The binder covers a largely helical surface of a DsrE-like protein, where nonpolar and aromatic side chains lie between charged residues and short loops. The binder is a 93-residue minibinder. All structures and changes in binding described here come from a computational model, and none is measured.

Target sequence: MKLLIRLHTPTEMASYEGCALALTLATFGHEVQLYLDAPVFGFLMQPNSRLQGMIQALELYDMPPAWLPDDVFSGWIAGMLPTDLATQLVLIPEEVNLQVFEQILTF

Starting binder sequence: SRLRELARRFERAMRALRRARDDADRRRALREARRVLREILRELARQDPEAYREVLEYVYRKARERRFGGSVRDYARFLADVYRFIQRKIARQ

Predicted structure:
Amino acid sequence: MKLLIRLHTPTEMASYEGCALALTLATFGHEVQLYLDAPVFGFLMQPNSRLQGMIQALELYDMPPAWLPDDVFSGWIAGMLPTDLATQLVLIPEEVNLQVFEQILTF
Amino acid sequence: SRLRELARRFERAMRALRRARDDADRRRALREARRVLREILRELARQDPEAYREVLEYVYRKARERRFGGSVRDYARFLADVYRFIQRKIARQ
């Protein structure tokens, strides 16, 4: 199953639950793509947040880099992060067809 | 049986993880353990779909309770916990 998990709710619990589901499904062979929407950027920028720790772990779970919105602000945010976080993030590519996902879950 | 063979492979991968001397070897062993655990789950789904569903429910609950630090140690513990749960389900049959 190919799944998109979008993090949108600006609470630590919602971001954690979305990431935990994503990492769990990826562990058991599902194709999972994370998308971090602007409302969670505060947690992404917070040192030692749960979200930072889970994004740093994406490669360990063989997940692709998480997507950020394709805009200038998101690019600046990614550019300010340490290398070990920045390598796990990418602006959502223009060619992406969201219809390939069988489900889109928002947290 | 196939499940017994896979269990031995999982345990070898976890031993290799504990003996690894650098991060590359640790990550390689961890990926092997994960790959074998996926095969165990696939085989369990074929042999006992109800036990498989119970394992998936356990996995979801455990993931929600985890405290991720992004470490190899945390991920290895997660895989080991799932493996132990699977063994308990198989042993009760």

At the start, binder helices 2, 3 and 4 surround target F28, and the loop between helices 3 and 4 reaches toward target M54 and Y61. Each candidate is made from the parent, the best design so far, and compared with it. Mutated positions always belong to the binder.

Candidate 1 changes R to K at position 38 and V to T at position 82. The variant is predicted to bind more weakly than the parent. In the parent, R38 hydrogen bonds to the backbone of target A26 and T27, and both R38 and V82 touch target F28. Lysine offers fewer hydrogen bond donors and threonine adds polarity, but the variant cannot be placed reliably enough to check either explanation.

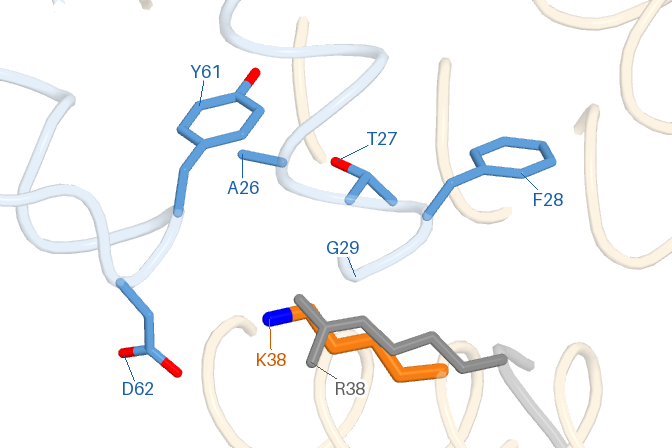
R to K at position 38 is shown near target A26, T27, F28 and G29, with the old side chain gray, the new one orange and target residues blue. The close-ups each come from a single predicted structure, whose polar contacts are dashed; the text counts only contacts that most of the models share.

Candidate 2 pairs R to K at position 38 with E to D at position 65. This is likely detrimental to binding. E65, in helix 3, only grazes target Y16, so the lysine is the more natural suspect, although the binding geometry is unresolved.

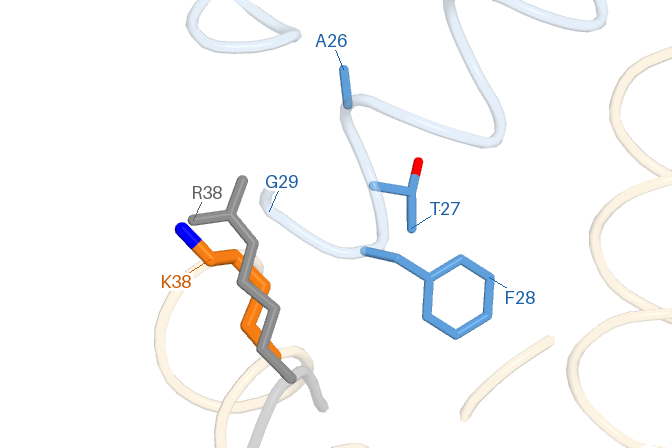
R to K at position 38 is shown with target A26 through G29.

Candidate 3 combines R to K at position 38 with V to L at position 59. The pair is predicted to weaken the interaction. V59, in helix 3, rests against target F28, where a longer leucine could crowd the ring. No dependable model of the complex emerges.

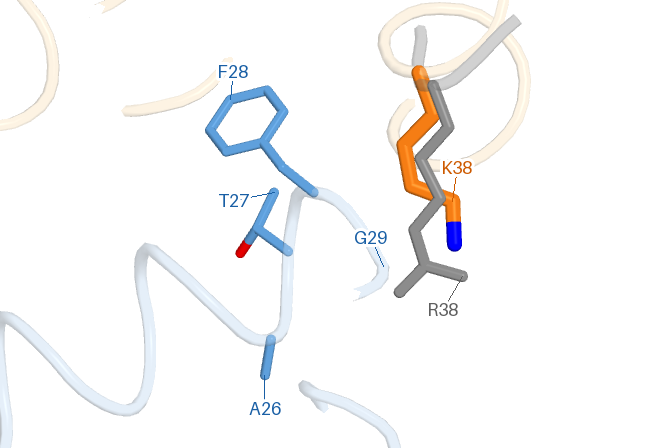
Target A26, T27, F28 and G29 accompany R to K at position 38.

Candidate 4 changes Y to W at position 75 and F to Y at position 78. Computed affinity moves downward. In helix 4, Y75 hydrogen bonds to target T27 and lies against L60 and Y61, while F78 meets T27 and F28. Both replacements add bulk that may fit poorly, though their placement is uncertain.

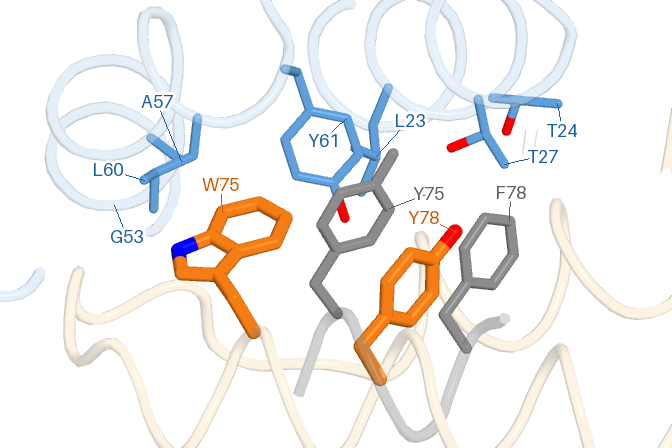
Y to W at position 75 and F to Y at position 78 appear near target T27, L60 and Y61.

Candidate 5 changes G to K at position 70 and Y to Q at position 75. The binder may well bind less avidly, according to the model, which finds no convincing pose. Loop residue G70 skims target G53, A57 and L60, perhaps leaving little room for lysine, and glutamine removes the ring that covers target L60 and Y61.

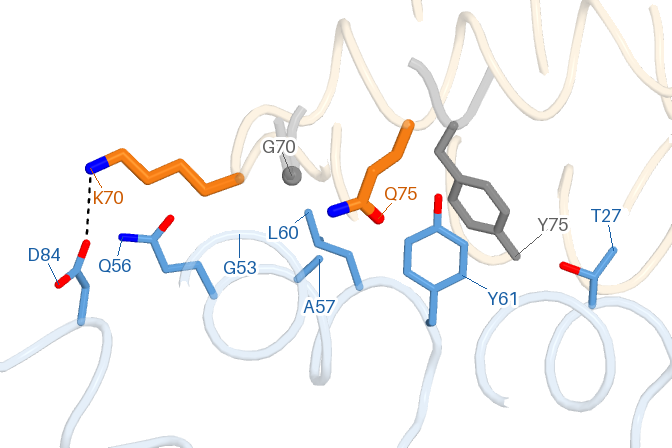
G to K at position 70 and Y to Q at position 75 appear near target G53, A57, L60 and Y61.

Candidate 6 makes two mutations in helix 2, R to N at position 34 and L to Y at position 41. The variant is predicted to bind more weakly. R34 forms a salt bridge with target D62 and a hydrogen bond to the L60 backbone, and L41 touches target F28. Asparagine cannot keep the salt bridge, and tyrosine may be too large, but the new arrangement is undetermined.

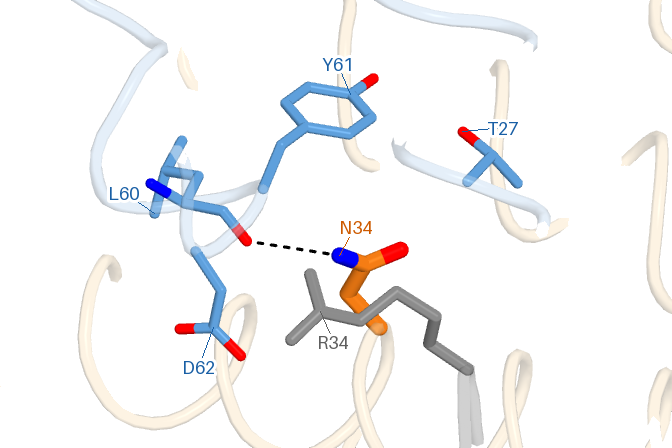
R to N at position 34 is shown with target T27, L60, Y61 and D62.

Candidate 7 changes L to A at position 41 and F to L at position 68. The prediction is a large benefit to binding. A41 still touches target F28. Whereas F68 lies on target A20, L23, M54 and Y61, L68 sits against C19, R50, G53 and M54. Binder V55 and L56 now reach target F28, although the salt bridge from binder R31 to target D62 disappears. The smaller side chains may together let the binder settle differently. This candidate becomes the parent.

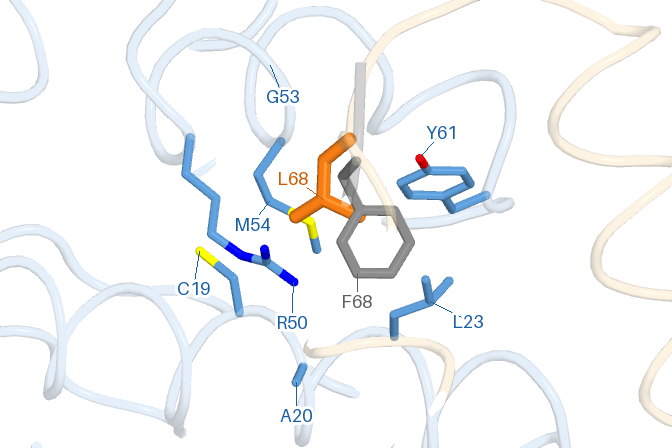
F to L at position 68 is shown among target C19, R50, G53, M54 and Y61.

Candidate 8 changes R to K at position 38 and V to F at position 55. These mutations greatly weaken the computed interaction and leave no trustworthy pose. R38 bonds to the target A26 backbone, and V55 abuts target F28, where another ring might clash. Lysine at 38 has accompanied a loss each time, though never on its own.

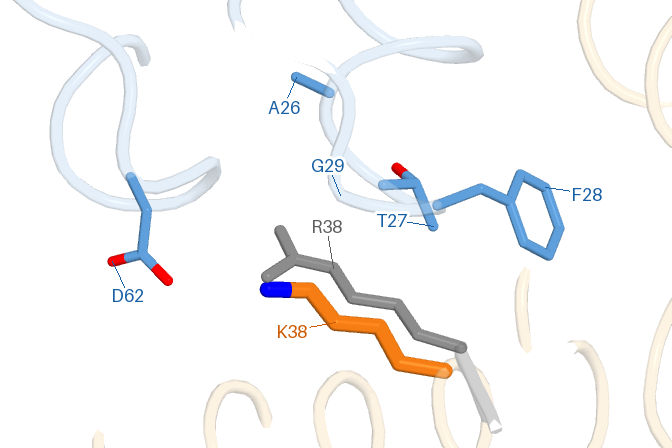
R to K at position 38 appears beside target A26, F28 and G29.

Candidate 9 changes Y to M at position 60 and V to N at position 72. Predicted affinity falls sharply. Binder Y60 covers target A20 and L21, while V72 is only marginally in contact with target L60. Losing the flat ring may matter, as may a polar residue in helix 4, but the complex is too uncertain to tell.

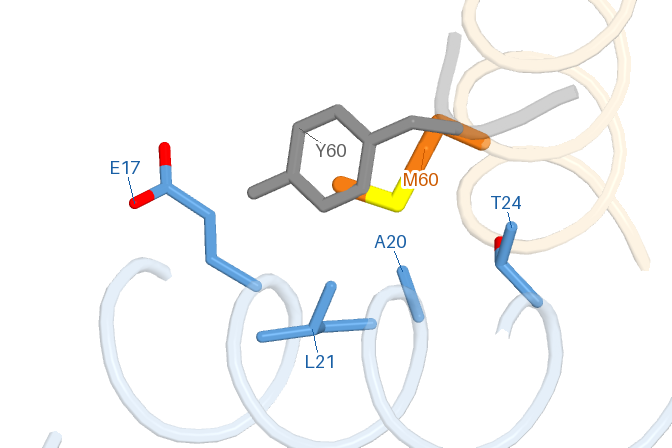
Y to M at position 60 is shown with target E17, A20, L21 and T24.

Candidate 10 changes Y to Q at position 60 and A to W at position 63. The binder is expected to bind far less avidly. Q60 hardly reaches the target, giving up tyrosine's cover of target A20 and L21. W63 adds contact with target T24 and Y61, but its backbone bonds to Y16 instead of R50, and binder V55 leaves target F28. The bulky ring may displace helix 3.

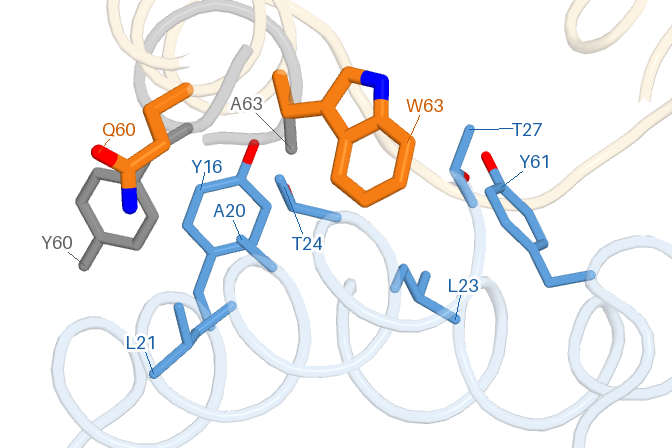
Y to Q at position 60 and A to W at position 63 appear near target Y16, A20, L21 and T24.

Candidate 11 changes R to Q at position 38 and R to M at position 66. The variant is predicted to bind more tightly. Q38 bonds to the backbone of target T27 rather than A26, so a neutral amide can serve here. Loop residue M66 keeps its backbone hydrogen bond to target R50 and adds contact with Y61, which binder L68 and G69 now also engage. Removing a positive charge near target R50 may help. Both mutations pass into the new parent.

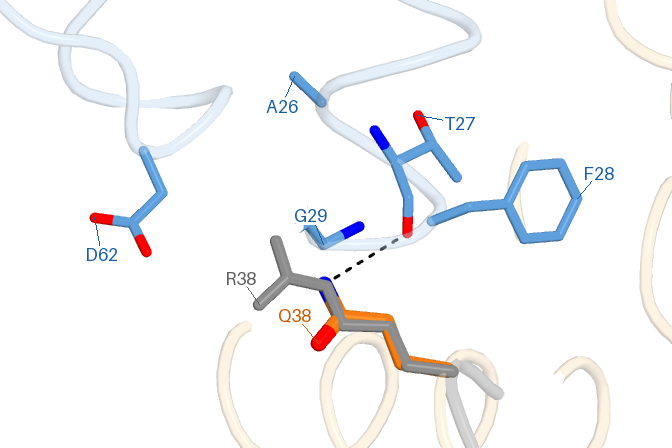
R to Q at position 38 is shown with target A26 through G29.

Candidate 12 changes V to L at position 59 and L to N at position 79. This is likely very detrimental to binding, and no reliable pose is found. V59 fits against target T24 and F28, where leucine may be too long. L79 only brushes target T27, so any harm from asparagine might arise within the binder's fold.

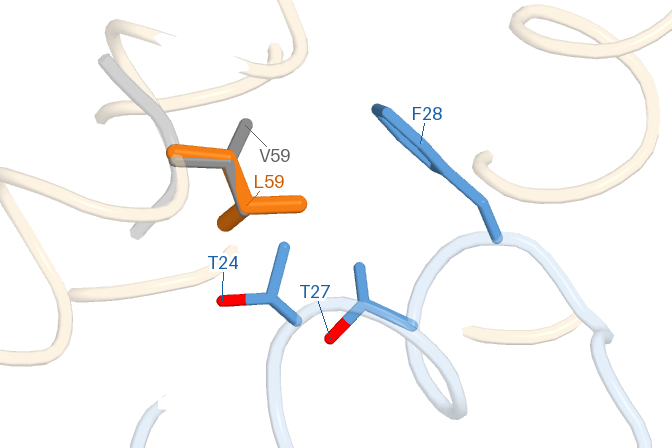
V to L at position 59 appears with target T24, T27 and F28.

Candidate 13 changes L to W at position 30 and Y to I at position 75. The modelled interaction weakens greatly. Both positions keep their contact with target L60, W30 adds a hydrogen bond to its backbone, and binder R27 and R31 gain salt bridges. However, binder A63 and M66 lose their backbone bonds to target R50, and M66 leaves Y61. Gains along helix 2 apparently do not repay losses around the loop.

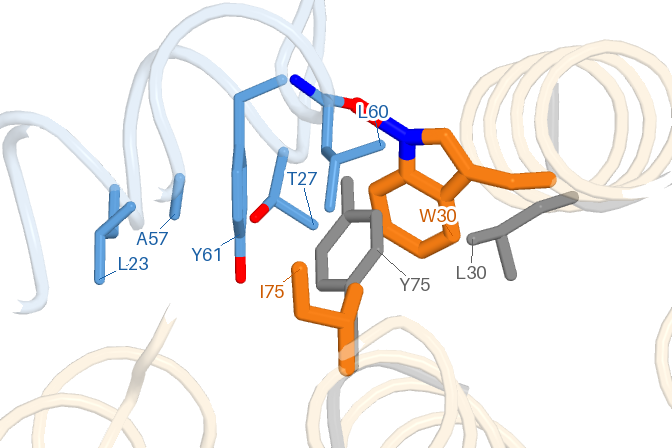
L to W at position 30 and Y to I at position 75 appear near target A57, L60 and Y61.

Candidate 14 changes L to F at position 56 and Y to A at position 75. Predicted affinity stays about the same. L56 touches only target F28, whereas F56 also spreads over L21, T24 and L25. A75 still meets target L60 and Y61 with far less surface, and binder M66 loses Y61. A gain and a loss may be cancelling. The parent is retained.

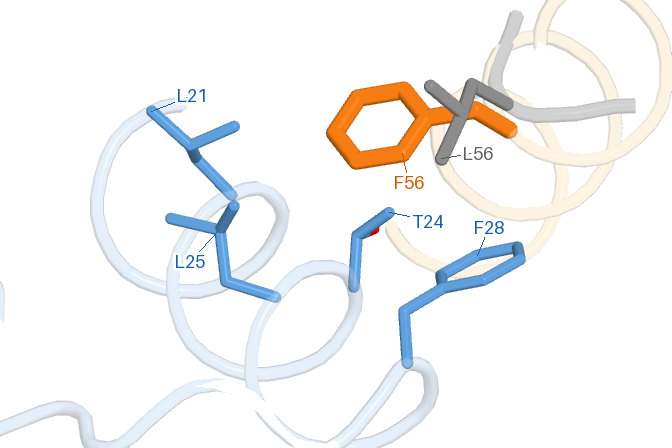
L to F at position 56 is shown with target L21, T24, L25 and F28.

Candidate 15 changes L to I at position 68 and F to A at position 78. The binder is expected to bind much less avidly. Isoleucine branches closer to the backbone and may not fit leucine's site by target G53 and M54, while alanine removes the ring covering target L23 and T27. Without a credible pose, both explanations are tentative.

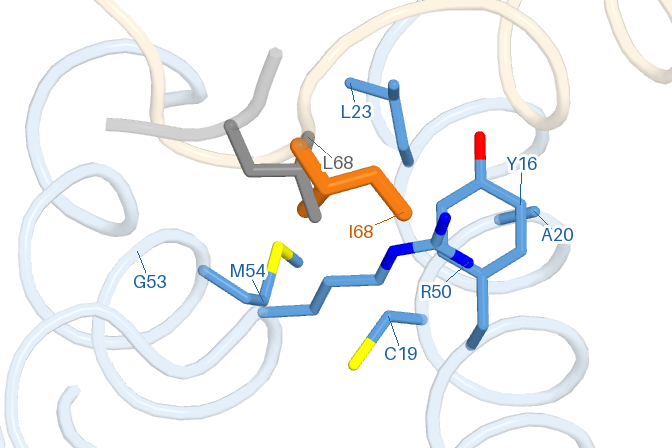
L to I at position 68 appears among target C19, R50, G53 and M54.

Candidate 16 changes L to F at position 68 and G to E at position 69. The variant is predicted to bind far more weakly. F68 keeps most of leucine's neighbors, exchanging target R50 for L23. G69 hydrogen bonds through its backbone to target G53 and Y61, whereas E69 merely grazes Q56. The loop may need glycine to approach so closely.

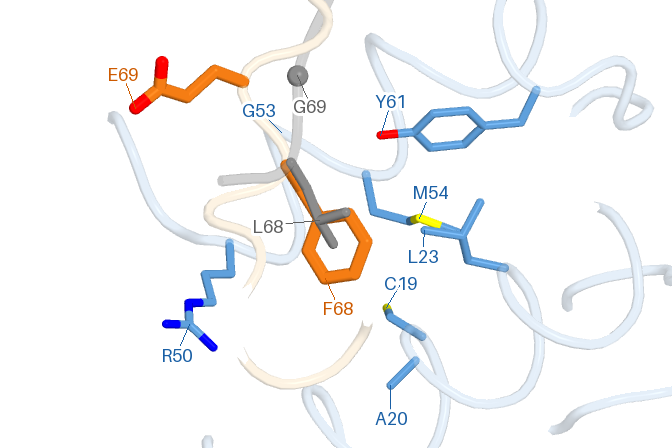
L to F at position 68 and G to E at position 69 appear near target R50, G53, M54 and Y61.

Candidate 17 changes L to Q at position 68 and F to W at position 78. The model finds this strongly detrimental to binding. W78 stays on target L23 and hydrogen bonds to T27, but Q68 makes no lasting contact, and binder R64 loses its backbone bond to target R50. A polar amide probably suits leucine's largely nonpolar site poorly.

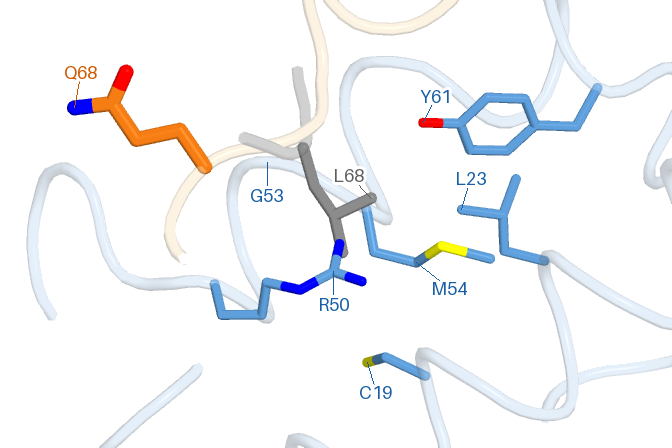
L to Q at position 68 is shown with target C19, R50, G53, M54 and Y61.

Candidate 18 changes L to E at position 56 and Y to F at position 60. The predicted interaction is much weaker. E56 still touches target F28, and F60 adds T24 to its contacts with A20 and L21, yet binder A63 and R64 lose their backbone bonds to target R50. A carboxylate against an aromatic ring is a plausible cost, though the missing hydroxyl could also contribute.

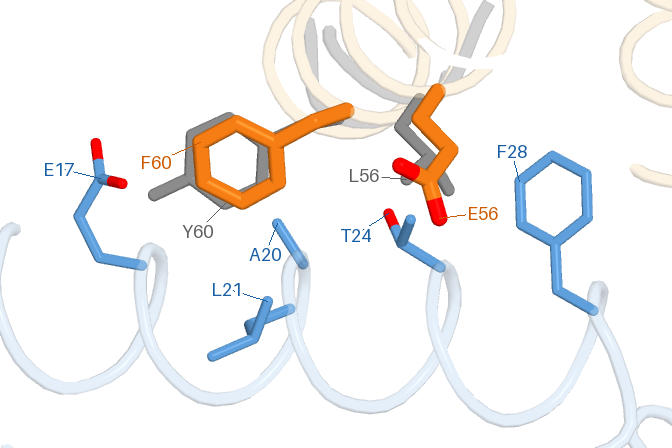
L to E at position 56 and Y to F at position 60 appear near target A20, L21, T24 and F28.

Candidate 19 changes V to A at position 55 and L to F at position 56. Computed affinity moves upward. A55 keeps contact with target F28, and F56 again extends across L21, T24, L25 and F28. Binder Y52 now meets target F28 and hydrogen bonds to H30, while Q38 shifts its bond to the A26 backbone. Unlike candidate 14, this one keeps Y75 and shrinks position 55, and either difference could explain the gain. Both mutations are kept.

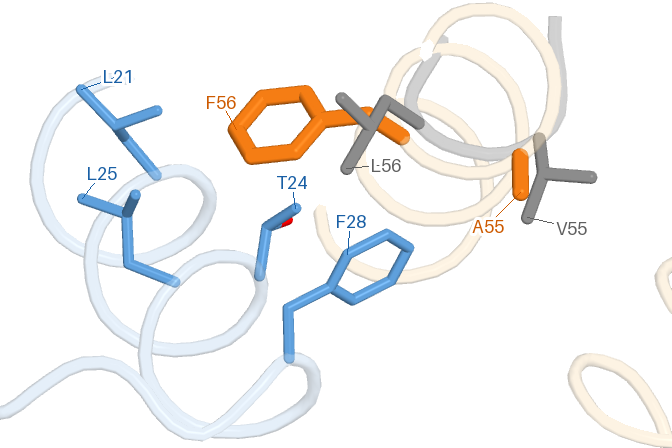
V to A at position 55 and L to F at position 56 appear with target L21, T24, L25 and F28.

Candidate 19 is the best design overall, carrying Q38, A41, A55, F56, M66 and L68. Its interface is modelled with confidence, and it is predicted to bind far better than the starting binder.

Final binder sequence: SRLRELARRFERAMRALRRARDDADRRRALREARRVLQEIARELARQDPEAYREAFEYVYRKAREMRLGGSVRDYARFLADVYRFIQRKIARQ

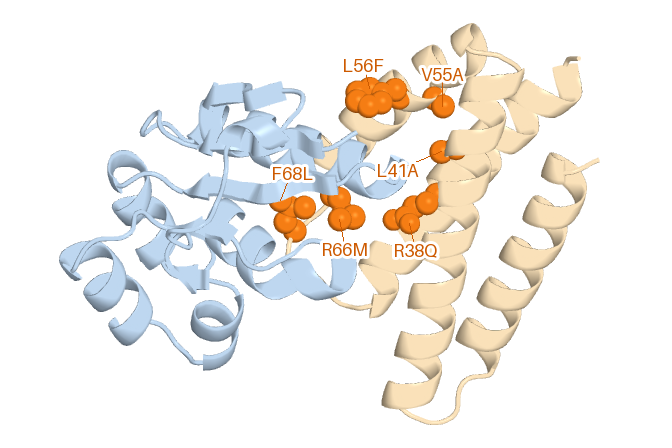
The whole final complex shows the target in pale blue and the binder in pale orange, with side chains that differ from the start as orange spheres.

Because every candidate carries two mutations, the preferences of single positions remain inferences. Around target F28, the predictions favor small nonpolar side chains at binder positions 41, 55 and 59, with phenylalanine at 56 spanning the neighboring nonpolar surface. They favor keeping binder Y60 over target A20 and L21, F78 over L23 and T27, and Y75 against L60 and Y61. Near target R50, G53, M54 and Y61, they favor a small residue at 63, methionine at 66, leucine at 68 and glycine at 69, with their backbone hydrogen bonds preserved. At the polar edge, they favor arginine at 34 for target D62 and glutamine at 38 for the target backbone. The predictions argue against lysine at 38, added bulk at 41, 55, 59 or 63, polar replacements at 56, 60 or 68, and new peripheral contacts that come at the expense of the loop's fit.